# Fitting a minibinder to an NTF2 family protein

How can a small helical protein satisfy a cluster of aromatic rings, a strip of arginines and a polar stretch of loop, all at once? The rings need nonpolar company, while the charges and backbone groups need partners to replace any water they lose. That was the problem posed by a nuclear transport factor 2 family protein from Cytophagales.

Here is the target: MKNLYLLIGLLIVLSCNDAEKQSEADFVQQIESVEKSFNDMAAKEGVKAAFLEFVAEDGVINRRGRVFQGKKEIEEYFDSQTLREVQLQWQPEFIDVSESGDMAYTYGQFTFSAKDTTGQSIESAGIFHTVWKRQKTGEWKFVYD

And here is the starting minibinder, 63 residues long: MSLEDRLYAKLAERFGDPNLRERLTPAQREQIRQIIERLAAQGMSEEQIYVKLDAYVEILDAH

Folding the sequences together gives this model.
């Protein structure tokens, strides 16, 4: 009886530990995939469409210390932009997923190009920082960018 | 009011941010000063310079 409980407890610990390692690797792969899908949609369908698709219902963007909360404010923000032929590209250089797999954050370099209202090309680069939450559906949406 | 002050006022109104100037970094404010000086020396109007500054601020918000 006592040895059986020890063996069962050890087997449970080993099984849980292996499942946690596999789940962590799976969640990191999910974040790599969602960041790629986000970037690919921005390239194919535009930055506004991509941000509105990938933001959580309660998600925000922060620009120059201004917070735009929810899809309506974020849509209005993008509708106020005047740059054309926007190309935004990024991939995460860092990914960290919470132990429970319910949150993740990423950062990395982005590149940006566009044309101003006179048709002149402009380019920029910087560091993005995005926080993701796993939704009740299992899909990932960003809650902060 | 100086040209720079008027341009910042227009940017603040357009972006809906009365604190826009204070939210910029010192390096970004210096870049804006240099853009204003260069374009004014080229004979650009205040409106033409404003268009370039609007674009500059928008690219800061890229991601």
């Amino acid at each position: 009886m006592k040895n059986l409980y020890l063996l069962i407890g050890l087997l449970i610990v080993l099984s849980c530990n292996d499942a946690e390692k596999q789940s962590e690797a799976d969640f990191v792969q999910q974040i790599e995939s969602v960041e790629k899908s986000f970037n690919d949609m921005a390239a194919k369908e535009g930055v506004k469409a991509a941000f509105l698709e990938f933001v959580a219902e309660d998600g925000v963007i922060n620009r120059r210390g201004r917070v735009f909360q929810g899809k309506k404010e974020i849509e209005e923000y993008f509708d106020s932009q005047t740059l054309r032929e926007v190309q935004l590209q990024w991939q995460p250089e860092f990914i960290d997923v919470s132990e429970s797999g319910d949150m993740a954050y990423t950062y990395g370099q982005f590149t940006f190009s566009a044309k101003d209202t006179t048709g002149q090309s402009i380019e920029s680069a910087g560091i993005f920082h995005t926080v993701w939450k796993r939704q009740k559906t299992g899909e990932w949406k960003f809650v902060y960018d | 009011m100086s040209l720079e002050d008027r341009l910042y006022a227009k940017l603040a109104e357009r972006f809906g941010d009365p604190n826009l100037r204070e939210r910029l970094t010192p390096a970004q404010r210096e870049q804006i000063r240099q853009i204003i000086e260069r374009l004014a020396a080229q004979g650009m109007s205040e409106e033409q310079i404003y268009v370039k500054l609007d674009a500059y601020v928008e690219i800061l918000d890229a991601h």

Every structure and outcome here was computed, and none was measured.

In the starting model, the binder's third helix presented K52 to target D116, E58 to the target's Q81–L83 loop, and I59 to target F112. The binder's tail followed, with D61 against target R63 and R64, and A62 and H63 among the aromatic rings. Binder residues 14 to 17 and R23 touched the target at S80 and R64–R66. A script chose the substitutions, and each variant was built on the current lead and compared with it.

## 1. E58R

E58R was predicted to bind far worse than the starting design. The binder's glutamate had hydrogen-bonded to the backbone of target T82 and L83 and to the T82 side chain. With arginine, the binder could not be placed reliably. Presumably a longer, positive side chain that only donates hydrogen bonds could not reproduce that arrangement.

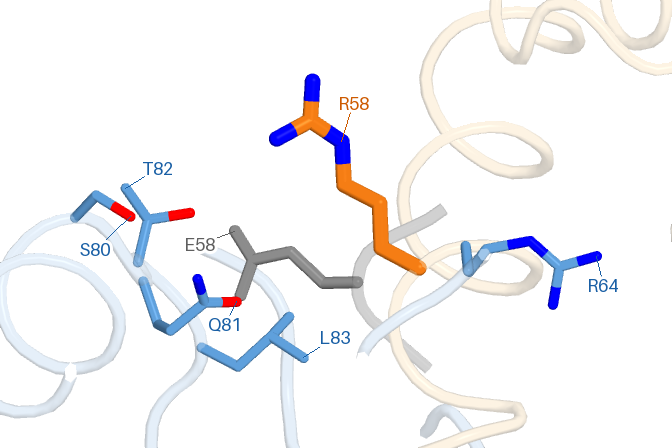
E58R is shown with the old side chain in gray, the new one in orange, and target R64, S80, Q81, T82 and L83 in blue. Here and below, any dashes link polar atoms that lie close in one sampled model; the text counts only contacts that most of the models share.

## 2. E58G

E58G scored below the starting design. Glycine left no side chain to reach target T82 and L83, and the modelled complex became uncertain. Because glycine also tends to loosen helices, the cost may have included some fraying of helix 3.

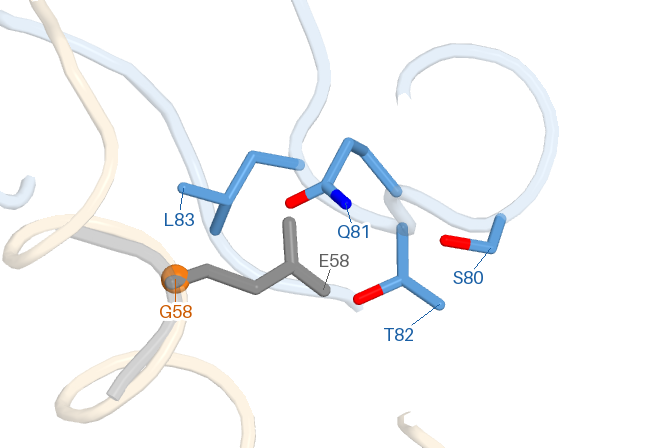
E58G is shown beside target S80, Q81, T82 and L83.

## 3. E58Q

E58Q was predicted to strengthen binding, and this variant became the current lead. Glutamine kept the hydrogen bonds to target T82 and L83 and still lay against Q81 and L83. Why would nearly the same contacts do better? An amide has the reach of a carboxylate but can donate as well as accept, and it probably cost less to strip of water beside an uncharged loop.

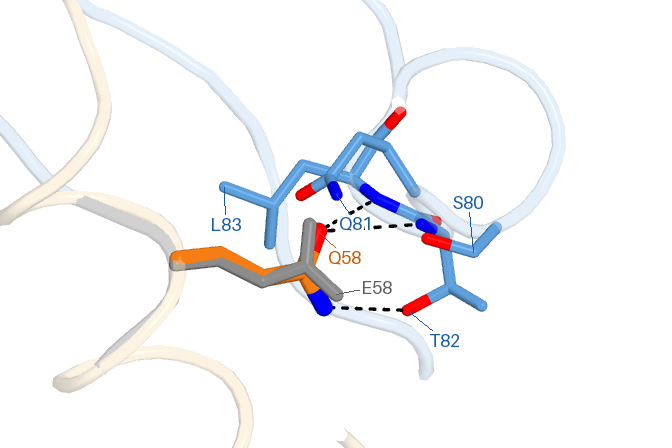
E58Q appears with target S80, Q81, T82 and L83.

## 4. K52M/L60V/A62M

The variant K52M/L60V/A62M was expected to be a much weaker binder than the current lead. Binder K52 had formed a salt bridge with target D116 and hydrogen bonds with T118 and Q120, which methionine was ill equipped to replace. Binder L60 had rested on target R64, and binder A62 on target F110 and F112. No trustworthy arrangement emerged, and the blame could not be divided among the substitutions.

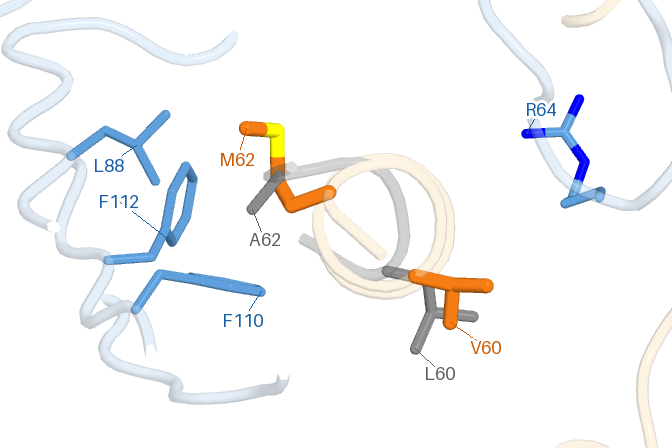
A62M and L60V are drawn with target R64, L88, F110 and F112.

## 5. V57I

V57I left predicted binding about where it was, so the current lead kept its valine. Both side chains leaned from helix 3 onto target R64, and the extra carbon found no new partner.

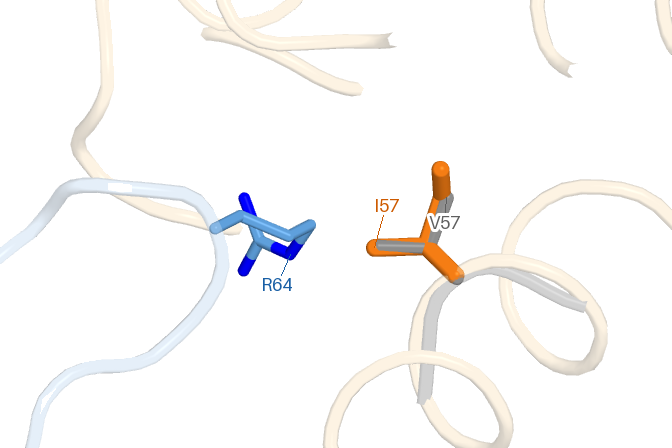
V57I is shown next to target R64.

## 6. Q58F

With Q58F, the design was predicted to bind more weakly. The ring touched target Y77, F78, Q81 and L83, but glutamine's hydrogen bonds were gone. So were those from binder D54 to target T82 and from binder R23 to target G65. New backbone bonds appeared at target R64 and S124, yet these and the wider packing apparently did not repay the losses.

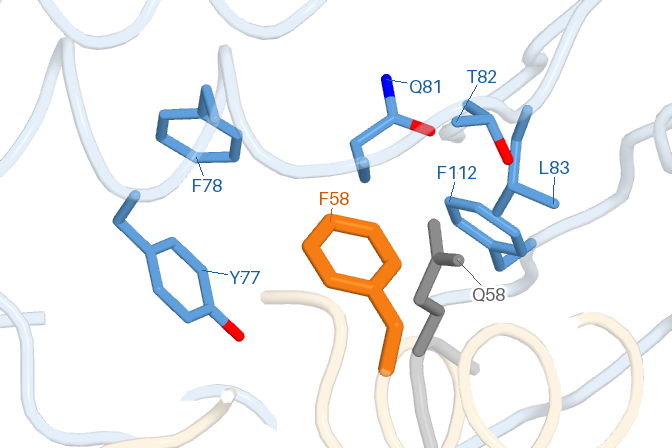
Q58F appears among target Y77, F78, Q81, T82, L83 and F112.

## 7. Q58T

Q58T scored far below the current lead, and its position on the target was left unresolved. Threonine is neutral and polar, like glutamine, so those properties alone were not enough. Its short, branched side chain probably could not span the distance to the backbone of target T82 and L83.

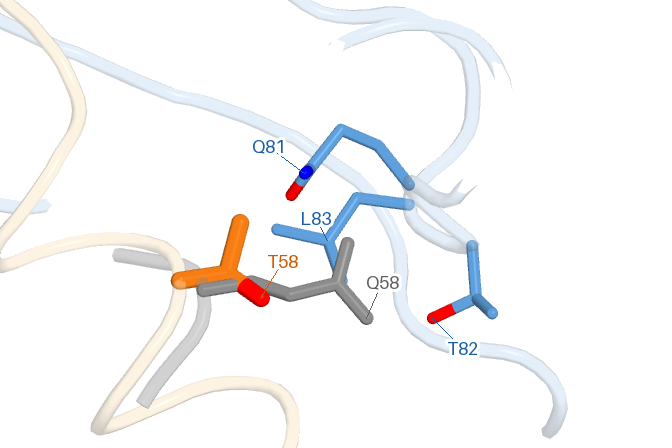
Q58T is drawn with target Q81, T82 and L83.

## 8. R14D

R14D, in helix 1, was predicted to weaken binding. Arginine had hydrogen-bonded to the backbone of target S80, whereas aspartate made no consistent contact, plausibly because it is short and cannot donate to a carbonyl. Elsewhere, binder V51 gained contact with target D116, and binder K52 lost its bond to target T118.

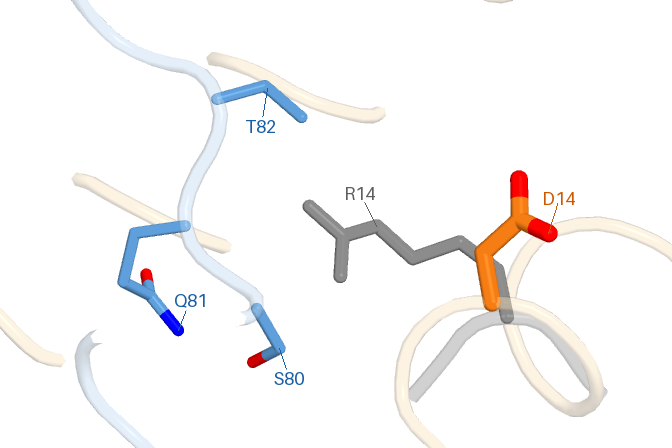
R14D is shown with target S80, Q81 and T82.

## 9. D54T/D61F/H63S

Together, D54T/D61F/H63S were predicted to weaken binding greatly. Consider what they replaced. Binder D54 had bonded to target T82, and binder D61 had paired with target R64 and bonded to Y77. Binder H63 had nestled among target F51, L88, W90, F110 and F128 while bonding to D145. The variant had no dependable docking geometry. Losing the salt bridge and vacating the aromatic pocket were both plausible causes, but neither was tested alone.

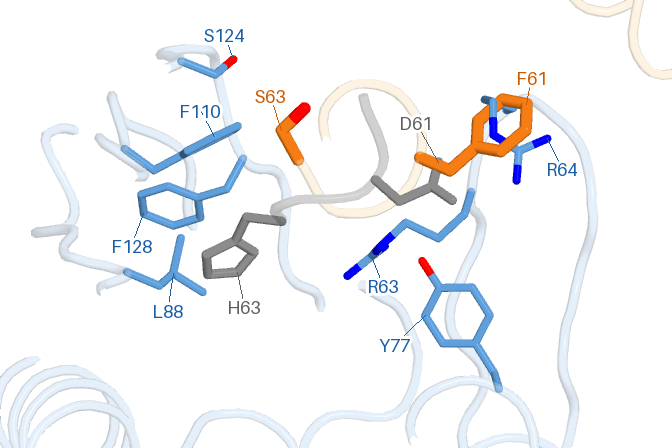
H63S and D61F, with the variant laid onto the earlier design's pose, are shown with target R63, R64, Y77, L88, F110, S124 and F128.

## 10. I59R

I59R scored about level with the current lead and was not kept. From helix 3, arginine lay against target F112, I122 and S124, just as isoleucine had. Its methylene groups may have supplied the packing while its charged tip stayed in water.

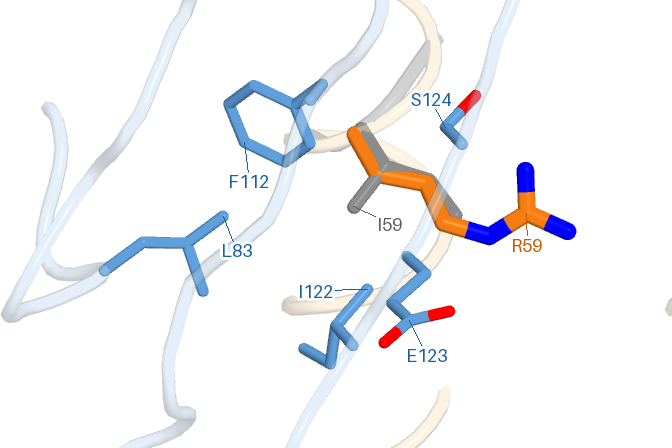
I59R appears with target L83, F112, I122, E123 and S124.

## 11. A55M

A55M was expected to give a weaker binder. Alanine, in helix 3, had only grazed target L83, D116 and I122, and methionine made fuller contact with them. However, binder K52 lost its bond to target T118, binder D54 its bond to target T82, and binder D61 its packing against target R64. The added bulk may have nudged the helix away from those partners.

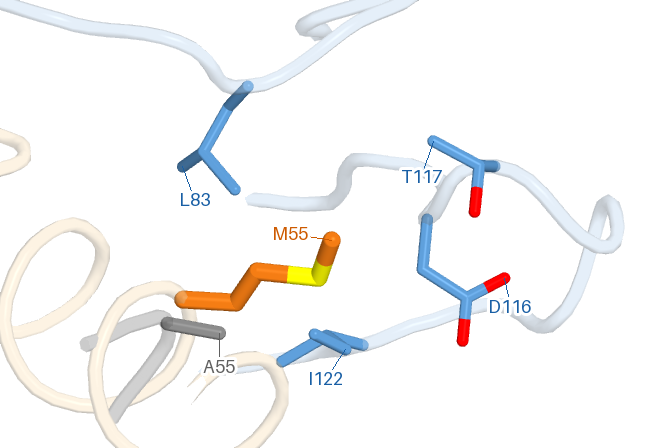
A55M is drawn with target L83, D116, T117 and I122.

## 12. L60K

The L60K variant was predicted to bind worse. Leucine, at the end of helix 3, had rested against target R64, while lysine merely brushed target S124. Binder D61 also lost its packing with target Y77. A positive side chain was probably a poor neighbour for the target's arginine.

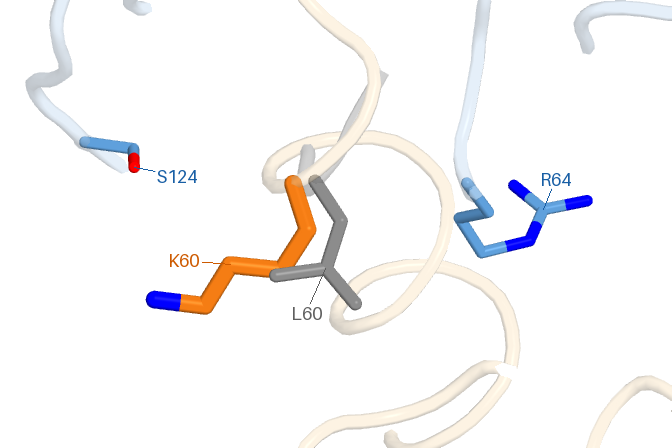
L60K is shown with target R64 and S124.

## 13. G16S

G16S made no clear difference to predicted binding, and glycine stayed. This binder loop residue hydrogen-bonded to target R66 through its backbone both before and after, which likely explains why a small side chain mattered so little.

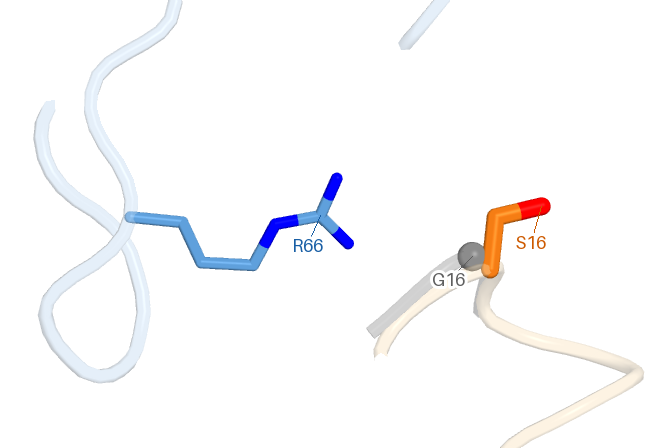
G16S appears beside target R66.

## 14. V51I/D54N/A55G

V51I/D54N/A55G scored far below the current lead. Binder V51 had lightly touched target T117 and T118, binder A55 had skimmed target L83, D116 and I122, and binder D54 had bonded to target T82. The prediction could not settle on a placement for the variant. Glycine may have destabilized helix 3, but such modest contacts did not explain so large a drop or single out one substitution.

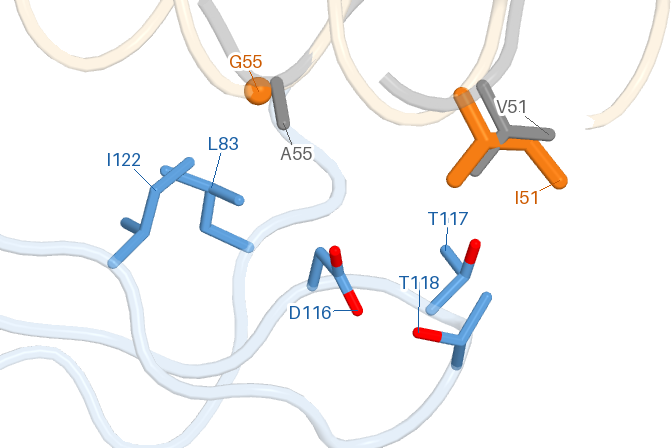
V51I and A55G are drawn with target L83, D116, T117, T118 and I122.

## 15. R23D

R23D was predicted to bind more weakly. You might have expected an acid to suit the target's arginines. Yet the binder's loop arginine had lain along target R64 and R66 and bonded to the backbone of G65, and aspartate kept only the R64 contact. Binder D61 also lost its packing with target Y77. Reach and hydrogen-bond donation seemed to matter more here than opposite charge.

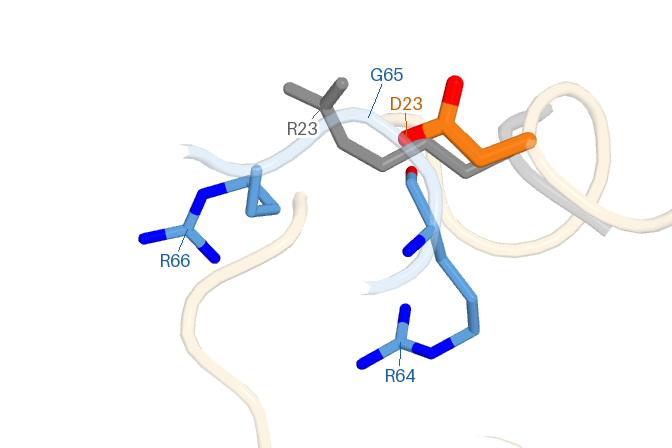
R23D is shown with target R64, G65 and R66.

## 16. Q58K

Q58K was expected to be a far weaker binder. The well-defined fit of glutamine against target Q81–L83 gave way to an uncertain complex. Lysine had the length but, like arginine, it brought a positive charge and no acceptor, which suggests that this loop needed a side-chain oxygen at the proper distance.

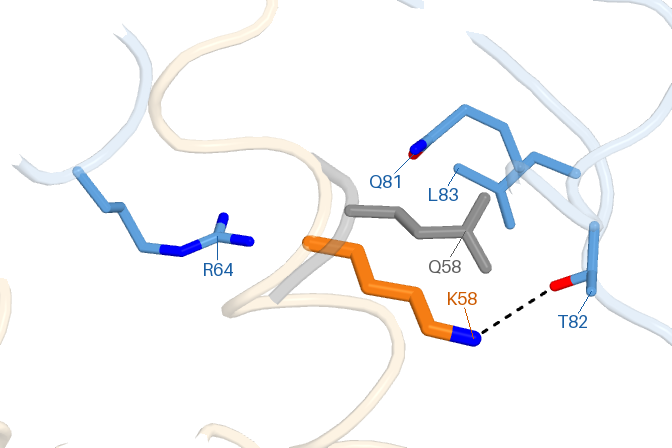
Q58K appears with target R64, Q81, T82 and L83.

## 17. I59T

I59T was predicted to bind more tightly, and it joined E58Q in the current lead. Threonine kept the packing against target F112 and I122 and gave up that against S124, so the contacts did not explain the gain. Since arginine had also been tolerated, this position may have been partly exposed, with a small polar residue fitting most comfortably.

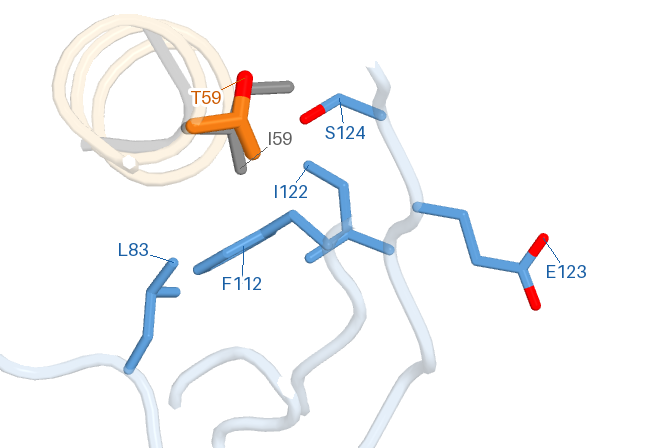
I59T is drawn with target L83, F112, I122, E123 and S124.

## 18. F15W/V57I/A62P

F15W/V57I/A62P scored far above the current lead and replaced it. Binder W15 kept the backbone bond to target R66 and added packing against Q81. Binder I57 gained a backbone bond to target R64, and binder P62 reached target L88 as well as F110 and F112. New hydrogen bonds linked binder D61 to the backbone of target R64 and binder H63 to target W90. In exchange, binder D17 lost its salt bridge to target R64, and binder D61 its bond to target Y77.

Proline restricts the backbone and may have held the tail in a shape that suited the pocket. Still, no single substitution could take the credit, and V57I, the only one tried alone, had been neutral in an earlier lead.

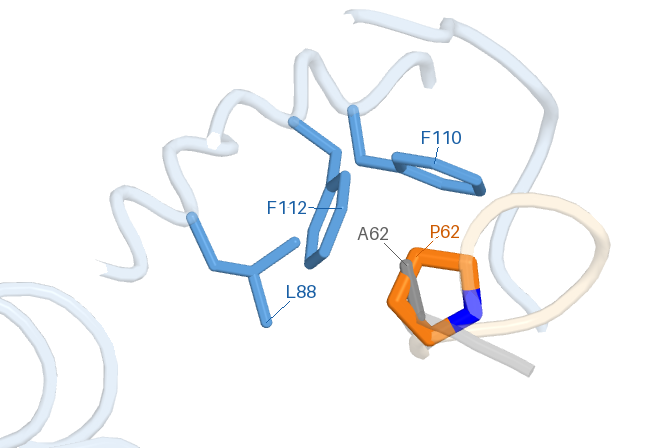
A62P is shown with target L88, F110 and F112.

## 19. P62K

P62K was predicted to weaken binding sharply, so proline stayed. Lysine still touched target F110 and F112 but lost L88. The backbone-mediated bonds from binder I57 and D61 to target R64 disappeared, although binder D61 regained its bond to target Y77. A flexible, charged residue probably suited this nonpolar patch poorly and let the tail shift. This comparison favored proline over lysine, but it did not isolate proline's advantage over alanine.

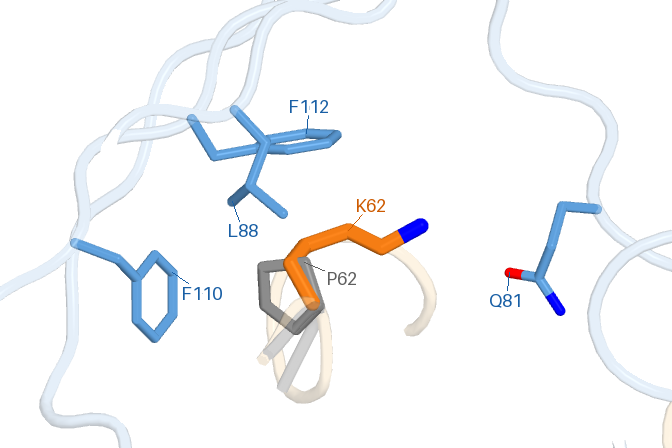
P62K appears with target Q81, L88, F110 and F112.

## What this target wants from a binder

The best design overall was variant 18, which carried F15W/V57I/E58Q/I59T/A62P. It was predicted to bind far better than the starting design, with a confidently modelled interface.

Here is its sequence: MSLEDRLYAKLAERWGDPNLRERLTPAQREQIRQIIERLAAQGMSEEQIYVKLDAYIQTLDPH

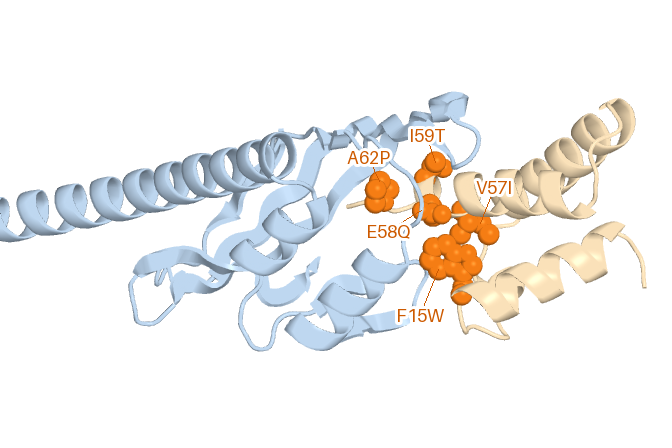
The whole final complex is shown with the target in pale blue, the binder in pale orange, and the side chains that differ from the start as orange spheres.

The predictions favor an interface carried by the binder's third helix and tail. The clearest preference is at binder position 58, for a neutral glutamine that reaches the backbone of target T82 and L83. Glutamate came next, glycine and phenylalanine did worse, and threonine, lysine and arginine caused large predicted losses. At binder position 59, threonine is favored over isoleucine or arginine. Alanine is preferred to methionine at 55 and leucine to lysine at 60, while 57 accepts valine or isoleucine.

In the binder's tail, the favored arrangement has D61 paired with target R64, P62 against target L88, F110 and F112, and H63 in the aromatic pocket, bonded to target W90 and D145. Further back, binder K52 pairs with target D116. The case for binder K52, D61 and H63 rests on modelled contacts and combined substitutions, so it is less direct. At the edge of the site, the predictions favor binder arginines at 14 and 23 over aspartates, and tryptophan at 15 as part of the best combination.

What the predictions discourage is positive charge at binder positions 58, 60 and 62, shortening side chains that reach the target's backbone, and adding bulk at the expense of existing hydrogen bonds.